# Editing a nanobody against a Thermomonosporaceae response regulator

The target was a response regulator from Thermomonosporaceae.

Target sequence: MIVDDNDRFVHALSELLVRDGFDVVGTACDRTQGLWLAAEMCPDVALIDLCLGRESGVELIADFVRLGLAPQMFMILVSSWAEDDLRELYGLSDADGYLSKMGLSGGAVRDMLCALGA

Starting nanobody, numbered sequentially along its chain: QVQLQESGGGLVQAGGSLRLSCAASEHTDGIKLLGWFRQAPGKEREFVAAINWIDDTTYYADSVKGRFTISRDNAKRTQYLQMSSLKPEDTAVYYCAAAEEPYLYGTASWYDYWGQGTQVTVSS

All structures and outcomes described here were computed predictions, not measurements.

## CDR3 and the target's helical face

The first design carried T107V, in the binder's CDR3 loop. The verdict on this edit was improved predicted binding. Thr107 had rested against target Ala12, while valine, with a methyl in place of the hydroxyl, also reached target Leu16 and probably suited this nonpolar patch better. Binder Tyr59 gained a contact with target Gly103 as well. This design became the parent sequence.

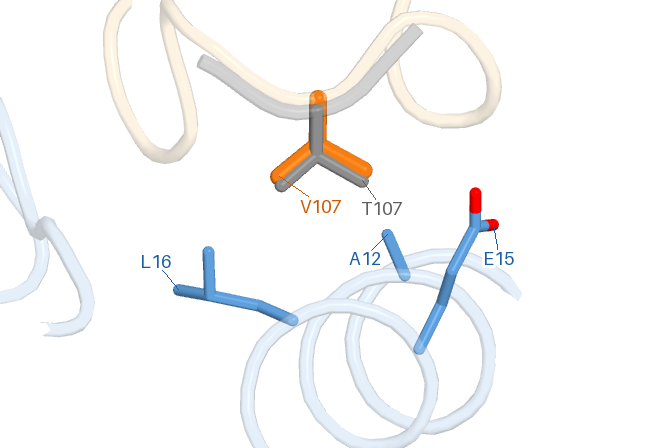
T107V beside target Ala12, Glu15 and Leu16, with the old side chain in gray, the new one in orange and target residues in blue. Here and below, any dashes link polar atoms that lie close in one sampled model; a bond that most other predictions lack is treated as absent in the text.

The next design combined Y59K in CDR2 with L104G in CDR3. In summary, the pair was a large predicted setback. Binder Tyr59 had touched target Gly103, and binder Leu104 had nestled among target Phe9, Ala12, Leu13 and Leu104. The variant could not be placed reliably. Emptying that hydrophobic site was a plausible cause, although the lysine may have contributed.

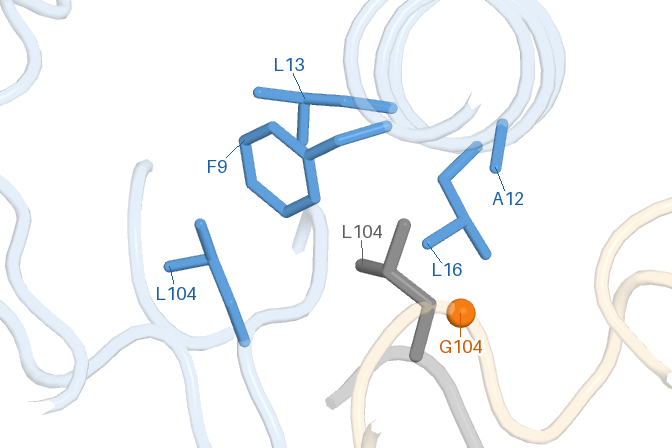
The binder's L104G edit, with target Phe9, Ala12, Leu13, Leu16 and Leu104.

## Target Arg8 and the loop around Met102

With P102L and D112N, both in CDR3, engagement with the target was predicted to fade sharply. Binder Pro102 had lain against target Met102 and shared a backbone hydrogen bond with target Gly103, while binder Asp112 had formed a salt bridge with target Arg8. No dependable complex emerged. Proline's rigidity may have held the loop in shape, but neither edit was tested alone.

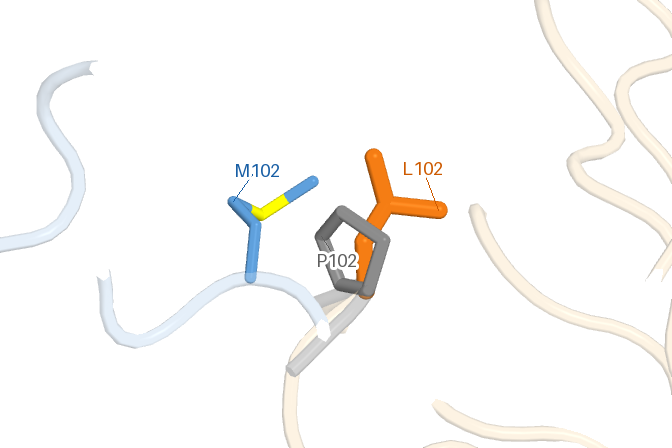
P102L beside target Met102.

Against the target, the Y111W design was predicted to perform worse than the parent sequence. Tyr111, in CDR3, had hydrogen-bonded through its backbone to target Arg8, whereas tryptophan made no consistent contact. The larger ring may have shifted the backbone, which is how a side chain can matter without touching the target itself.

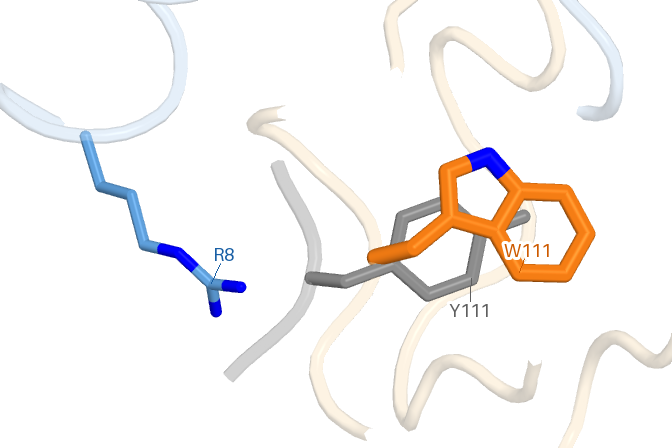
Y111W near target Arg8.

The verdict on Y59R with Y105L was essentially unchanged predicted binding. Binder Arg59 replaced tyrosine's packing against target Gly103 with a hydrogen bond to that residue's backbone. In CDR3, Tyr105 had covered target Gly103 and Ser105, but leucine only grazed Gly103. At target Arg8, binder Asp112 gained packing and binder Trp110 lost its backbone hydrogen bond. Gains and losses may have cancelled, and neither edit was kept.

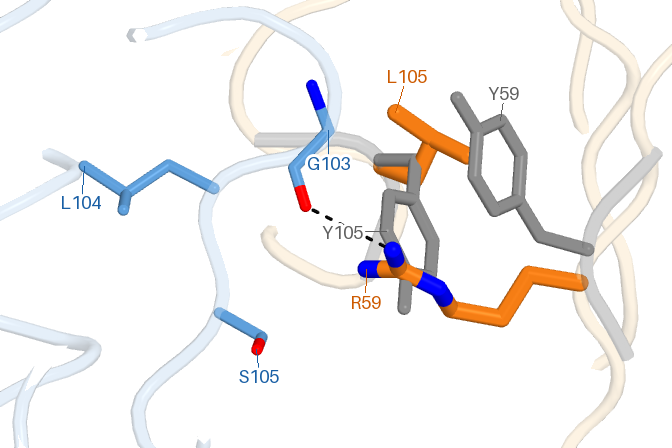
Y59R and Y105L with target Gly103, Leu104 and Ser105.

The CDR3 edits Y103F and D112Y amounted to a neutral change in the prediction. Phenylalanine kept tyrosine's contacts with target Phe9, Ser80, Lys101 and Met102, suggesting that the ring mattered more than its hydroxyl. Binder Tyr112 leaned against target Arg8 in place of the salt bridge, and binder Trp110 again lost its bond to that arginine. The parent sequence stayed as it was.

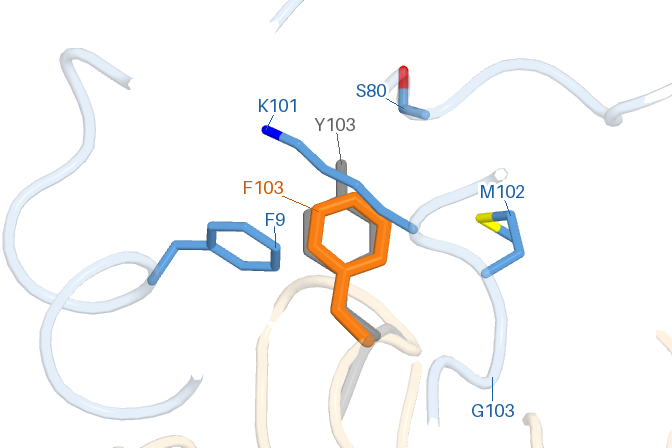
Y103F among target Phe9, Ser80, Lys101, Met102 and Gly103.

With S109G and W110D in CDR3, predicted engagement fell steeply. Binder Ser109 had hydrogen-bonded to target Arg8 and Glu15, and binder Trp110 had spread over target Arg8, Phe9 and Ala12 while its backbone bonded to Arg8. The variant found no convincing position. An aspartate might attract arginine, but it could hardly replace that broad ring, and the glycine may also have loosened the loop.

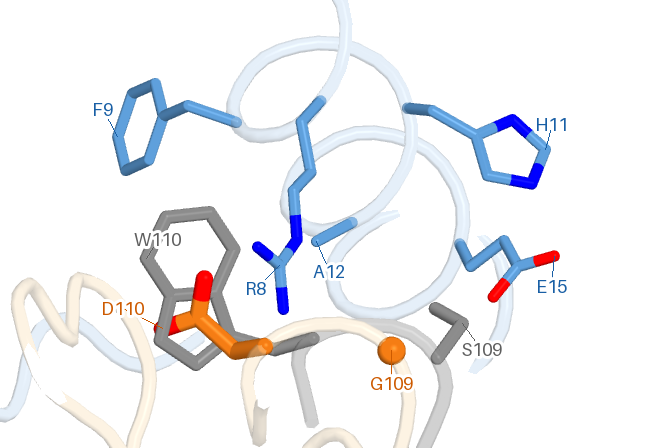
W110D and S109G with target Arg8, Phe9, His11, Ala12 and Glu15.

A design pairing Y103F with Y111V performed worse than the parent sequence in the prediction. Binder Phe103 again preserved tyrosine's packing, but Val111 lost the backbone hydrogen bond to target Arg8 and merely brushed it. Because Y103F had been tolerated in another pairing and Y111W had hurt alone, position 111 was the likelier cause.

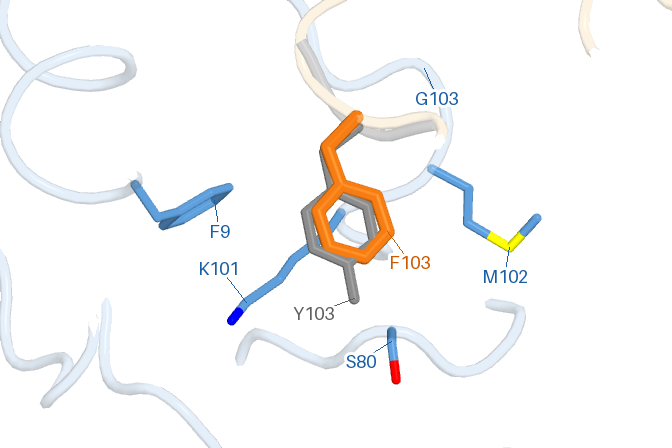
Y103F with target Phe9, Ser80 and Lys101 through Gly103.

## The surface around target Phe9 and Ala12

The verdict on L104I with D112Q was improved predicted binding. Binder Ile104 kept the contacts with target Phe9, Ala12 and Leu13 and exchanged target Leu104 for Leu16, so its different branching may have fitted the helix better. Binder Gln112 gave up the salt bridge but both hydrogen-bonded to target Arg8 and packed against it. The contributions could not be separated, and both edits joined T107V in the parent sequence.

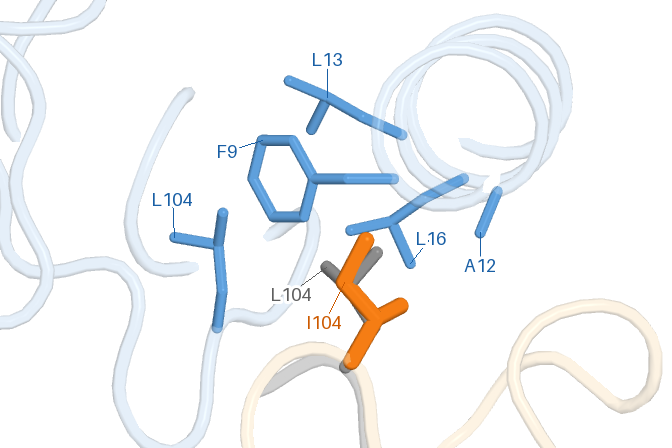
The binder's L104I edit, with target Phe9, Ala12, Leu13, Leu16 and Leu104.

Y103I, in summary, was a large predicted setback. Isoleucine still touched target Phe9, Lys101 and Met102, but it lost target Ser80 and the backbone hydrogen bonds to target Gly103 and Leu104. Neighbouring binder Ile104 also lost target Leu16. A shorter side chain that branches close to the backbone apparently disturbed the seating of this stretch of CDR3.

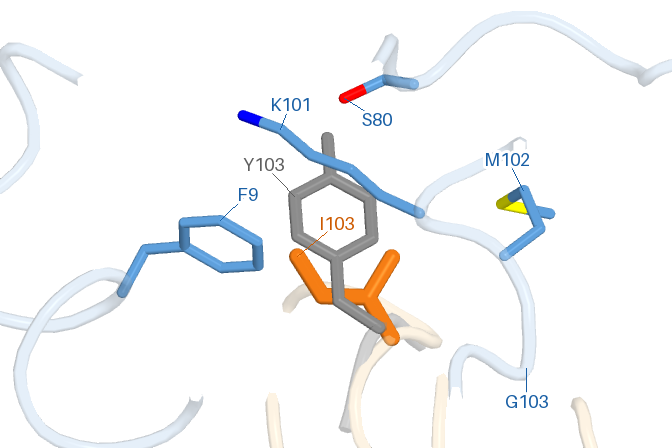
Y103I among target Phe9, Ser80, Lys101, Met102 and Gly103.

With the CDR3 edits G106E and S109Y, engagement was predicted to intensify. Binder Glu106 retained glycine's backbone hydrogen bond to target Arg19 and added contact with target Leu16. Binder Tyr109 gave up serine's bond to target Glu15, but lay across target Arg8, His11 and Ala12 and made a backbone hydrogen bond to Arg8. Binder Gln112 lost its own bond to that arginine. Broader coverage of the helix probably outweighed the losses, and both edits were carried forward.

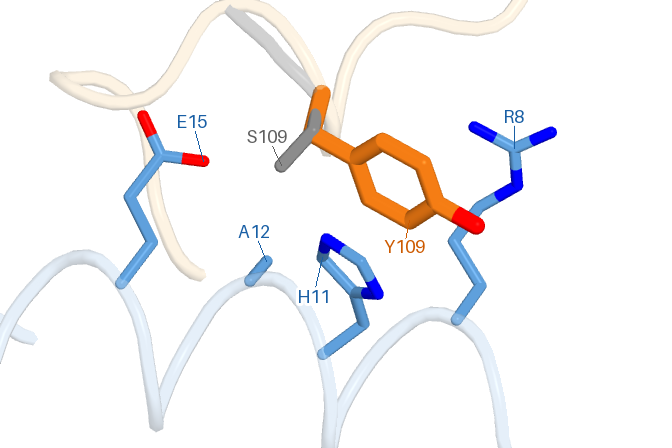
S109Y beside target Arg8, His11, Ala12 and Glu15.

Against the target, the I104Q design was predicted to perform far worse than the parent sequence. Binder Ile104 had sat among target Phe9, Ala12, Leu13 and Leu16, and with glutamine no reliable arrangement was found. Those target side chains offer an amide no hydrogen-bond partners, so burying it there was probably costly.

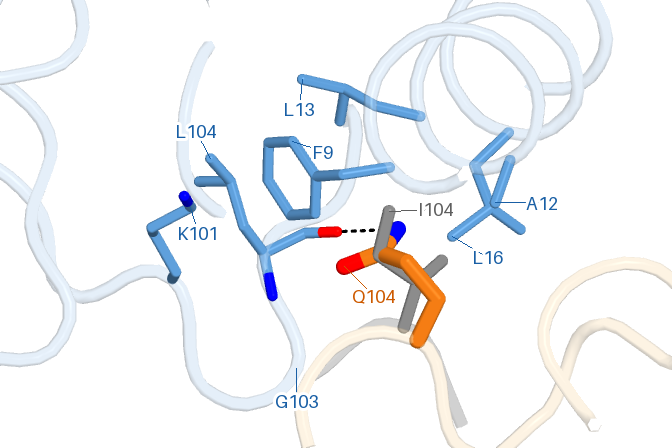
I104Q with target Phe9, Ala12, Leu13, Leu16 and nearby loop residues.

## Target Arg8 and the adjoining hydrophobic patch

The verdict on W53K in CDR2 with E100D in CDR3 was improved predicted binding. Neither residue at binder position 53 made a lasting contact with the target. Binder Glu100 had made none either, but the shorter Asp100 formed a salt bridge with target Arg8. Binder Gln112 regained its hydrogen bond to that arginine, while binder Tyr109 lost its own. The salt bridge was the most apparent explanation, though W53K could not be ruled out. Both edits entered the parent sequence.

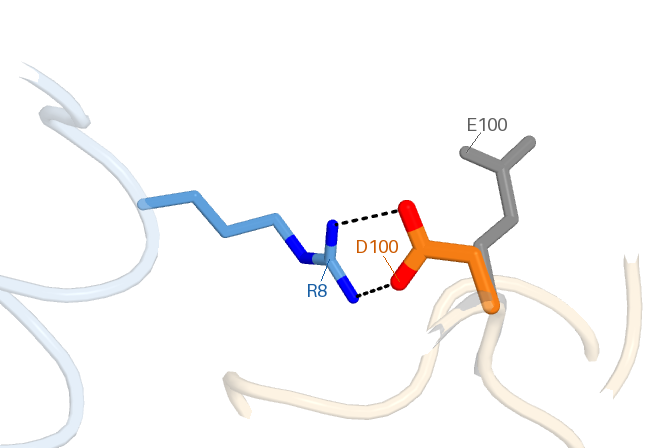
E100D beside target Arg8.

D100G with I104R amounted to a severe predicted setback. The variant could not be positioned with confidence, so only the old contacts offered clues. Glycine removed the carboxylate that had paired with target Arg8, and arginine put a charge where isoleucine had met target Phe9, Ala12, Leu13 and Leu16. Either could have hurt, and the latter echoed I104Q.

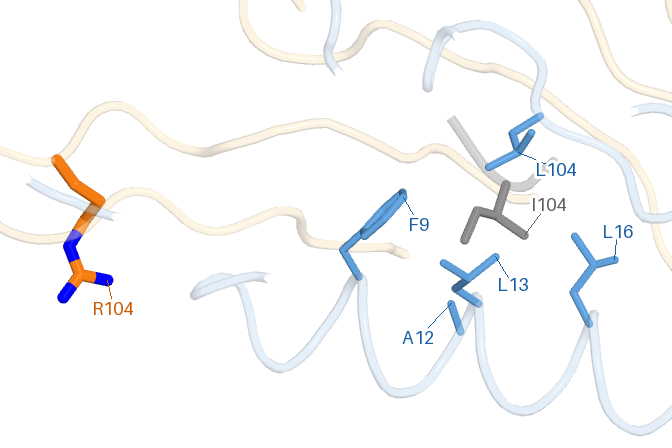
I104R laid onto the parent sequence's pose, with target Phe9, Ala12, Leu13, Leu16 and Leu104.

With Y103L and Y109H, engagement was predicted to fade. Binder Leu103 kept the backbone hydrogen bonds to target Gly103 and Leu104, perhaps explaining why this design suffered less than Y103I, but it no longer reached target Ser80. Binder His109 touched only target His11, losing Arg8 and Ala12. Both smaller side chains covered less of the target, and neither was kept.

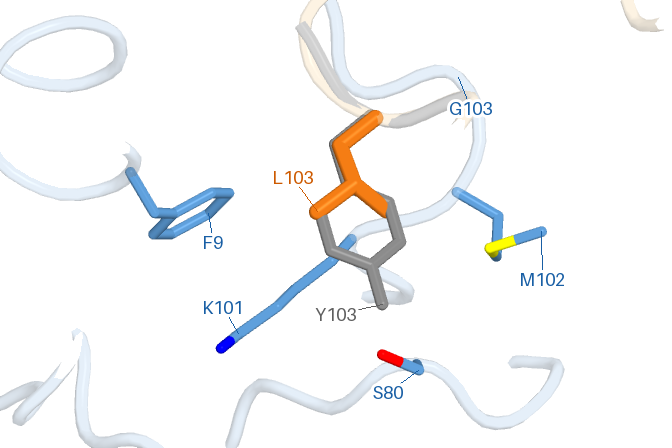
Y103L among target Phe9, Ser80, Lys101, Met102 and Gly103.

## The interface as a whole

The best design carried W53K, E100D, L104I, G106E, T107V, S109Y and D112Q. Its predicted binding was far better than that of the starting nanobody, and its interface was modelled with confidence.

Final sequence: QVQLQESGGGLVQAGGSLRLSCAASEHTDGIKLLGWFRQAPGKEREFVAAINKIDDTTYYADSVKGRFTISRDNAKRTQYLQMSSLKPEDTAVYYCAAADEPYIYEVAYWYQYWGQGTQVTVSS

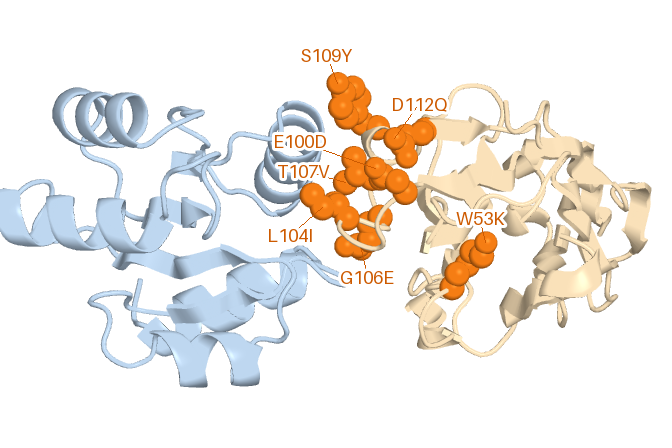
The whole final complex, with the target in pale blue, the binder in pale orange and side chains that differ from the start as orange spheres.

The predictions favored an interface carried by CDR3. They preferred a branched hydrophobic side chain at binder position 104, facing target Phe9, Ala12, Leu13 and Leu16, with valine nearby at 107. Binder position 103 did best with an aromatic ring that reached target Ser80, while its backbone and that of binder Pro102 paired with the target's loop.

Along the target's helix, the favored design combined broad rings at binder positions 109 and 110 with Glu106 against target Leu16. It met target Arg8 with a short acidic side chain at binder position 100 and an amide at 112, and it retained Tyr111.

The clearest things to avoid were a polar residue at binder position 104, an aliphatic one at 103 and the replacements tried at 111. Designs with glycine or arginine at 104, or without Pro102 or Trp110, also fared very poorly in the predictions, although each carried a second edit.